Side-chain swaps in a nanobody against arsenate reductase

The target is arsenate reductase from Uliginosibacterium sp.

Target: MAMTTIYGIKNCDTMRKAFSWLDARRQSYTFIDFKKSPPSRQLLEEWLGRASWQQLINSKGTTWRKLPESDKLGLNSESACQLMLAHPSLIKRPILASGKAFVIGFDQAAYLSIFGDEDA

Starting nanobody, numbered sequentially: QVQLQESGGGLVQAGGSLRLSCAASERIFRNYDMGWFRQGPGKEREFAAAILKSGNVFYYADSVKGRFTISRDNDKNTVYLQMNSLKPDDTAVYYCAAGRRKRGSPPLQPSDYQYWGQGTQVTVSS

A model of the two together, with the target as the first chain:
Amino acid sequence: MAMTTIYGIKNCDTMRKAFSWLDARRQSYTFIDFKKSPPSRQLLEEWLGRASWQQLINSKGTTWRKLPESDKLGLNSESACQLMLAHPSLIKRPILASGKAFVIGFDQAAYLSIFGDEDA
Amino acid sequence: QVQLQESGGGLVQAGGSLRLSCAASERIFRNYDMGWFRQGPGKEREFAAAILKSGNVFYYADSVKGRFTISRDNDKNTVYLQMNSLKPDDTAVYYCAAGRRKRGSPPLQPSDYQYWGQGTQVTVSS
Repeated sequence: MAMTTIYGIKNCDTMRKAFSWLDARRQSYTFIDFKKSPPSRQLLEEWLGRASWQQLINSKGTTWRKLPESDKLGLNSESACQLMLAHPSLIKRPILASGKAFVIGFDQAAYLSIFGDEDA
Repeated sequence: QVQLQESGGGLVQAGGSLRLSCAASERIFRNYDMGWFRQGPGKEREFAAAILKSGNVFYYADSVKGRFTISRDNDKNTVYLQMNSLKPDDTAVYYCAAGRRKRGSPPLQPSDYQYWGQGTQVTVSS
């Protein structure tokens, strides 16, 4: 009965790949859509305790590029948390939490290490 | 030959912080998943944290989640364990380990790891 939660934005190619991978292996999971349920401050603080803000923020997307330069200078965990609160689309997706595991992005090898070989 | 070397242990008051370092050979660092284990007085060695070689997959024991953060520095071939809000129960010898895993299971057991450092003592006083 390990809880698996996957976070992201539903209409995204990497999210579809992650869902398809999990479904093909009959994995049970809860999906949290950032657009319907933006991450709380507490959740982002928990994630920042597991990985650096540099790993959590997508600095290659249009949302990042549209930010004022003053918002991007001198970032640290607290100011990065504020940015992700204000702009959930900055957060890399998917984010997967399952038991002891925390995974940033969709990576089949990483998912295999967590869930094991397909038993179908 | 020493393939993994820990440093950064010491004595600290409860509530304090320490950062452990584990220097690895370039071959180990590039090809193996890295983890930290600890062995308290009279206890068996237990899993604390791991980071896969990809750098984007993290594992934490429930007892350290939220307080310890594992990270890697590719420029220095070094893995860190940042330990915050330390408690007396965190007193242990901390071991760095490297393992090459086949698909199918999380790297949470000592048997998942093929290389081990000599350990560094962390003592948390009340």

All structures here, and all verdicts on whether a swap strengthens, weakens or maintains binding, are computed rather than measured.

Q: What does p.Gly55Arg do in the starting nanobody's CDR2?

A: Predicted affinity decreases. Arginine keeps glycine's backbone hydrogen bond to target Gln55 and adds nothing, so the contacts do not explain the loss. The starting design remains the current lead, the base for each mutant until one beats it.

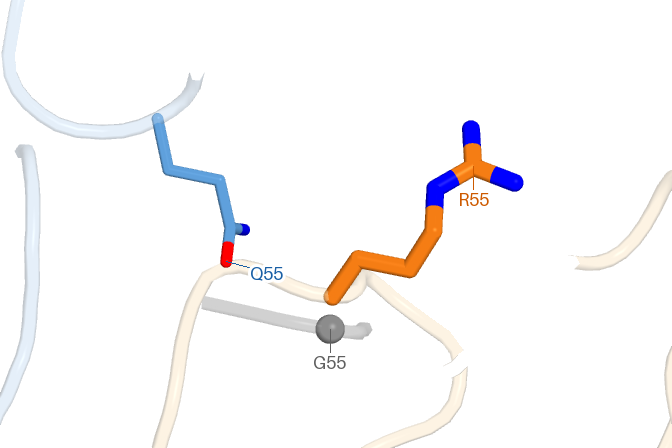
The p.Gly55Arg swap beside target Gln55, with the old side chain gray, the new one orange and target residues blue. Each close-up shows one of several predicted models, with close polar atoms joined by dashes; the discussion ignores those that don't recur across predictions.

Q: What about p.Phe58His in CDR2 with p.Arg103Lys in CDR3?

A: The predicted effect is strongly negative, and no reliable complex emerges. Binder Phe58 had packed against target Ala51, Gln55, Phe102 and Ile104, while binder Arg103 only grazed target Asp117. Smaller, more polar histidine may suit that largely nonpolar patch poorly, though either swap could be responsible.

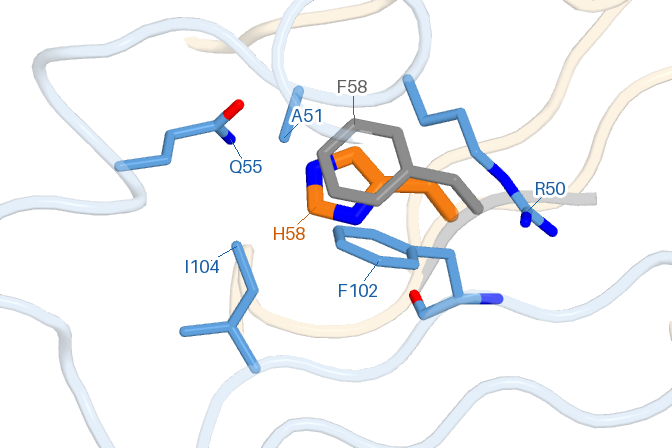
The p.Phe58His swap with target Arg50, Ala51, Gln55, Phe102 and Ile104.

Q: How do p.Asn56Gly and p.Val57Ile fare in CDR2?

A: This mutant is predicted to bind much worse, with no dependable placement on the target. Binder Asn56 had packed on target strand residue Ile104 and hydrogen-bonded to its backbone, and binder Val57 rested on target Val103 and Ala110. Glycine may loosen the strand pairing, or isoleucine may crowd it.

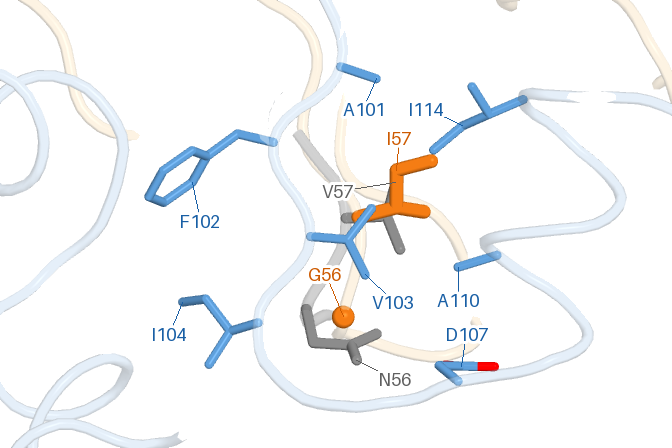
The p.Asn56Gly and p.Val57Ile swaps near target Val103, Ile104 and Ala110.

Q: What happens with p.Ser105Lys and p.Gln114Asp in CDR3?

A: Predicted affinity increases, and both swaps enter the current lead. The contacts offer no explanation: binder residue 105 just brushes target Ser113 before and after, and binder residue 114 has no lasting contact either way.

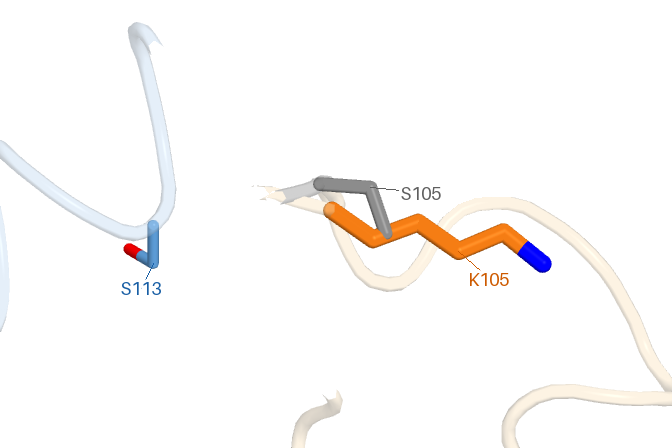
The p.Ser105Lys swap beside target Ser113.

Q: What comes of p.Phe58Asp with p.Lys105Tyr?

A: The pair is expected to hurt badly, leaving no trustworthy pose. Binder Lys105 had hardly touched target Ser113, whereas binder Phe58 covered a patch including target Phe102. Putting a small charged group on that patch is the likelier cause.

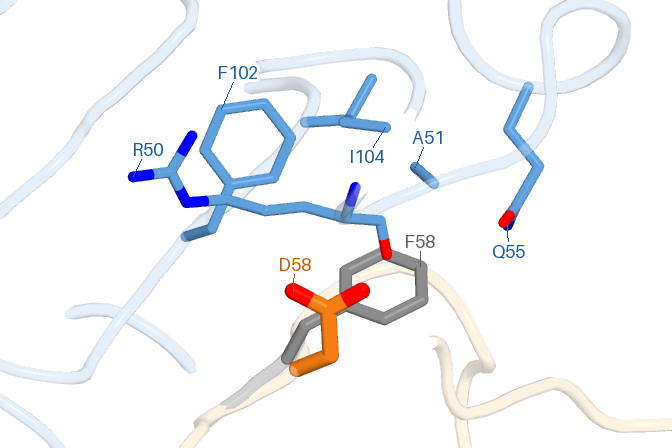
The p.Phe58Asp swap laid onto the earlier design's pose, near target Ala51, Phe102 and Ile104.

Q: And two tyrosines in CDR2, p.Gly55Tyr and p.Phe58Tyr?

A: Predicted affinity falls sharply. Binder residue 55 loses its backbone hydrogen bond to target Gln55. Binder Tyr58 still packs on target Ala51 and Phe102 and keeps the backbone bond to Phe102, but loses target Gln55 and Ile104. Extra bulk at either site may disturb the fit.

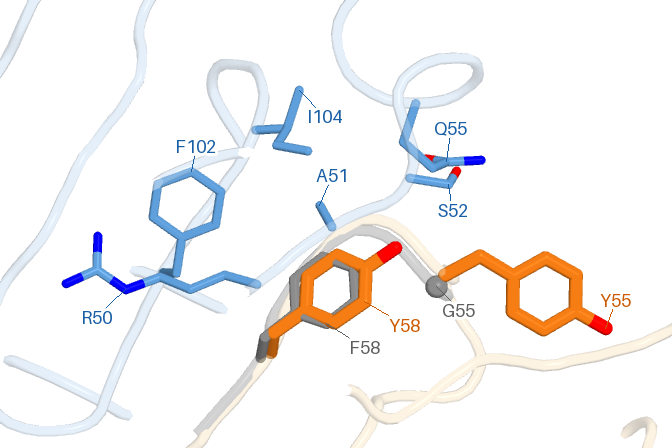
The p.Gly55Tyr and p.Phe58Tyr swaps near target Ala51, Gln55, Phe102 and Ile104.

Q: What do p.Arg101Pro and p.Arg103Pro do in CDR3?

A: Their predicted effect is strongly negative. Binder residue 101 stops packing on target Ser113. Binder Pro103 packs on target Leu112, which Arg103 only skimmed, and binder Gly104 gains a backbone hydrogen bond to that leucine. These gains may not repay a stiffer loop and two lost positive charges near the target's aspartates.

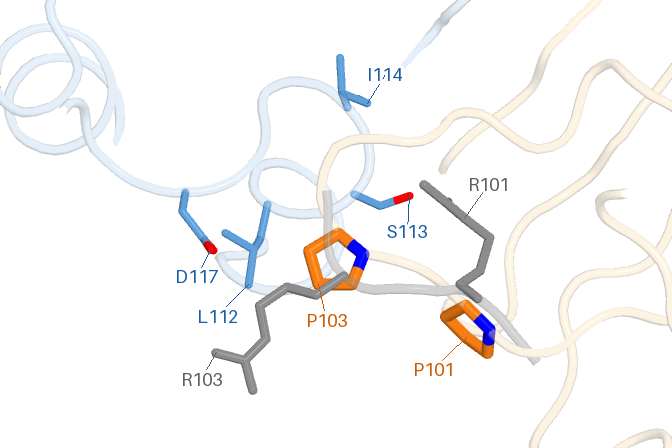
The p.Arg101Pro and p.Arg103Pro swaps near target Leu112, Ser113 and Asp117.

Q: How does p.Pro106Leu fare in CDR3?

A: It is predicted to bind much better and joins the current lead. Proline scarcely reached target Ser113, but leucine packs on both Ser113 and Ile114 of that helix. Binder Lys105 gains a backbone hydrogen bond to Ser113, and binder Val57 now packs on target Asp107. A longer side chain and a backbone freed from proline's ring plausibly let the loop settle against the helix.

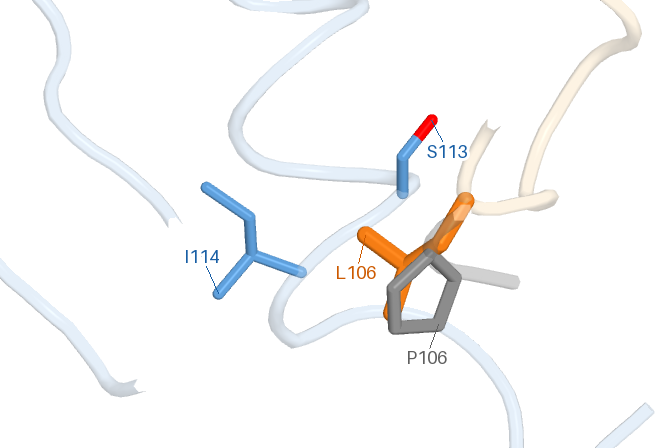
The p.Pro106Leu swap beside target Ser113 and Ile114.

Q: What follows from p.Phe58Glu with p.Arg103Trp?

A: Predicted affinity drops steeply, and the complex cannot be modelled with confidence. In the current lead, binder Phe58 packs on target Arg50, Ala51 and Phe102, and binder Arg103 on target Leu112. Glutamate may be too polar for the first site, or tryptophan too bulky for the second.

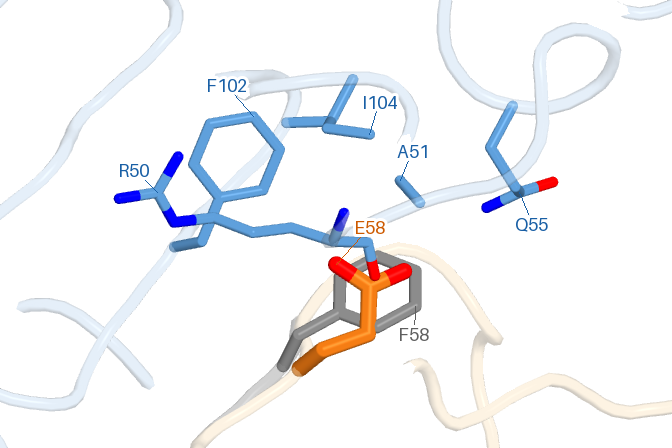
The p.Phe58Glu swap laid onto the earlier design's pose, near target Arg50, Ala51 and Phe102.

Q: What about p.Arg101Phe and p.Gly104Lys in CDR3?

A: These are expected to hurt considerably. Binder Arg101 had formed a salt bridge with target Asp107 and packed on target Ala109, and uncharged phenylalanine does neither. Binder Lys104 packs on target Gly116 and Asp117, where glycine made only faint contacts nearby. Binder Tyr59 gains a hydrogen bond to target Ser113, but binder Lys105 loses its own, and binder Asn56 and Val57 lose some packing, suggesting a wider shift.

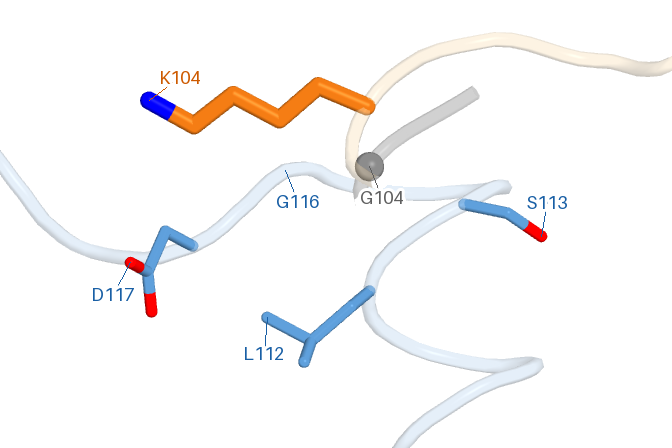
The p.Gly104Lys swap near target Leu112, Ser113, Gly116 and Asp117.

Q: How do p.Phe58Ile and p.Lys105Val compare with the current lead?

A: The mutant is predicted to bind worse. Both positions keep their backbone hydrogen bonds, but binder Ile58 packs only on target Ala51, giving up Arg50 and Phe102. Binder Asn56 also loses one hydrogen bond to target Ile104. Hydrophobicity alone probably cannot replace the ring's reach.

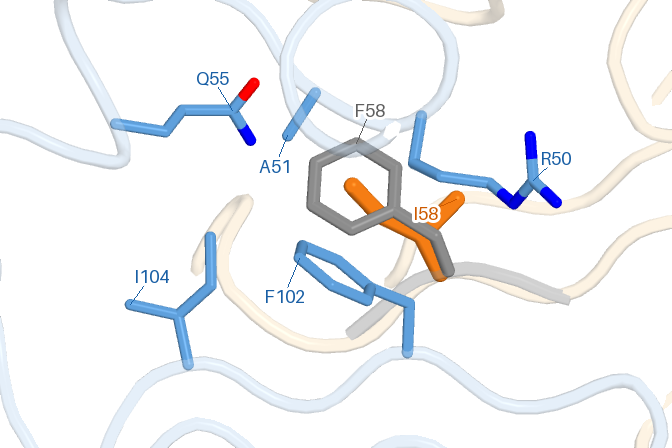
The p.Phe58Ile swap near target Arg50, Ala51 and Phe102.

Q: What is the effect of p.Arg101Lys with p.Gly104Thr?

A: The predicted effect is negative. Binder Lys101 stays positive, yet loses the salt bridge to target Asp107 and only grazes target Ala109, so arginine's length and forked tip may matter. Binder Thr104 makes no persistent contact, and binder Arg103 stops packing on target Leu112.

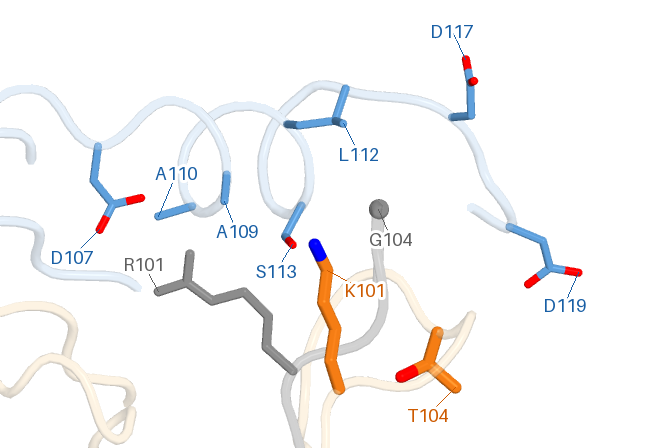
The p.Arg101Lys and p.Gly104Thr swaps near target Asp107, Ala109 and Leu112.

Q: What happens with p.Phe58Val and p.Tyr59Asp in CDR2?

A: Predicted affinity decreases greatly, with no credible binding pose. The binder's two rings had covered neighbouring target strand residues, Phe58 on Phe102 and Tyr59 on Ala101. Shrinking both probably strips away too much packing.

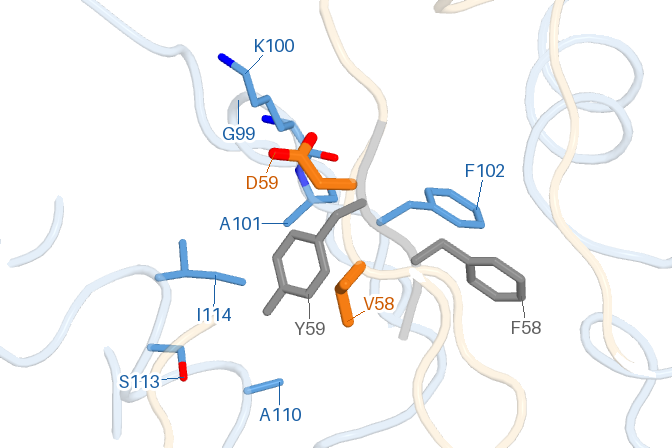
The p.Phe58Val and p.Tyr59Asp swaps laid onto the earlier design's pose, near target Ala101 and Phe102.

Q: And p.Tyr59Lys with p.Arg101Trp?

A: This pair is predicted to bind far worse, and its placement is uncertain. Binder residue 59 trades the ring on target Ala101 for a positive charge near target Lys100, while binder residue 101 loses the charge that paired with target Asp107. Either could account for the result.

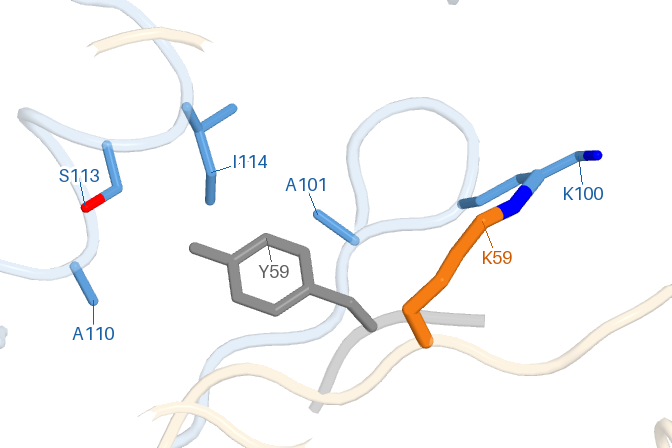
The p.Tyr59Lys swap near target Lys100 and Ala101.

Q: What do p.Lys105Ile and p.Leu106Glu do in CDR3?

A: Predicted affinity is essentially unchanged, and the current lead stays. Binder Ile105 keeps the backbone hydrogen bond to target Ser113, and binder Glu106 packs on target Ser113 and Ile114 as leucine did. Binder framework residue Asp62 loses its salt bridge to target Lys100. Position 106 thus seems to need reach or backbone freedom more than hydrophobicity.

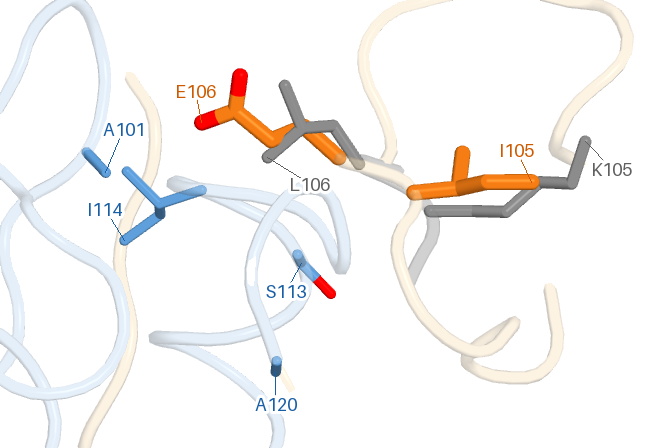
The p.Lys105Ile and p.Leu106Glu swaps near target Ser113 and Ile114.

The best design carries p.Ser105Lys, p.Pro106Leu and p.Gln114Asp. It has a confidently modelled interface and is predicted to bind much better than the start.

Final nanobody: QVQLQESGGGLVQAGGSLRLSCAASERIFRNYDMGWFRQGPGKEREFAAAILKSGNVFYYADSVKGRFTISRDNDKNTVYLQMNSLKPDDTAVYYCAAGRRKRGKLPLQPSDYDYWGQGTQVTVSS

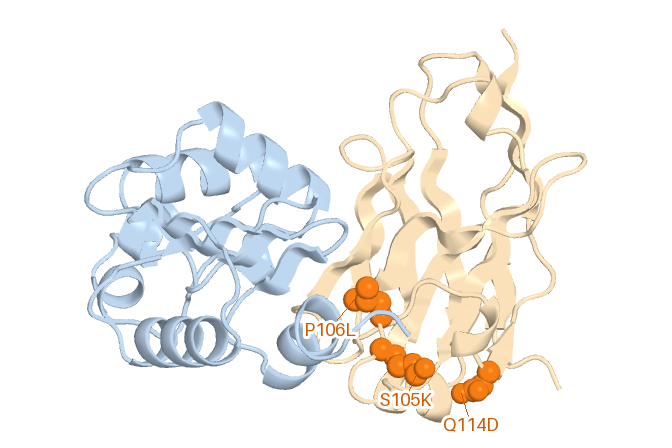
The final complex, with the target pale blue, the binder pale orange and side chains that differ from the start as orange spheres.

The predictions favor a CDR2 that pairs with the target's Ala101 to Ile104 strand, keeping binder Gly55, Asn56, Val57 and the rings of Phe58 and Tyr59. Every mutant replacing Phe58 is predicted to bind worse, although each carries a second swap. Beside this strand, the binder's framework contributes Tyr60, Asp62 and Thr69, which reach target Arg50, Lys100 and Gly49.

In the binder's CDR3, the predictions favor Arg101 facing target Asp107, Arg103 against target Leu112, and glycine at 104. Position 105 bonds through its backbone and appears to tolerate isoleucine as well as lysine. Position 106 suits a longer side chain, such as leucine, lying across target Ser113 and Ile114. They disfavor proline at 106 and bulk at 55 and, on the evidence of paired swaps, charge at 58 or 59 and any replacement tried for Arg101.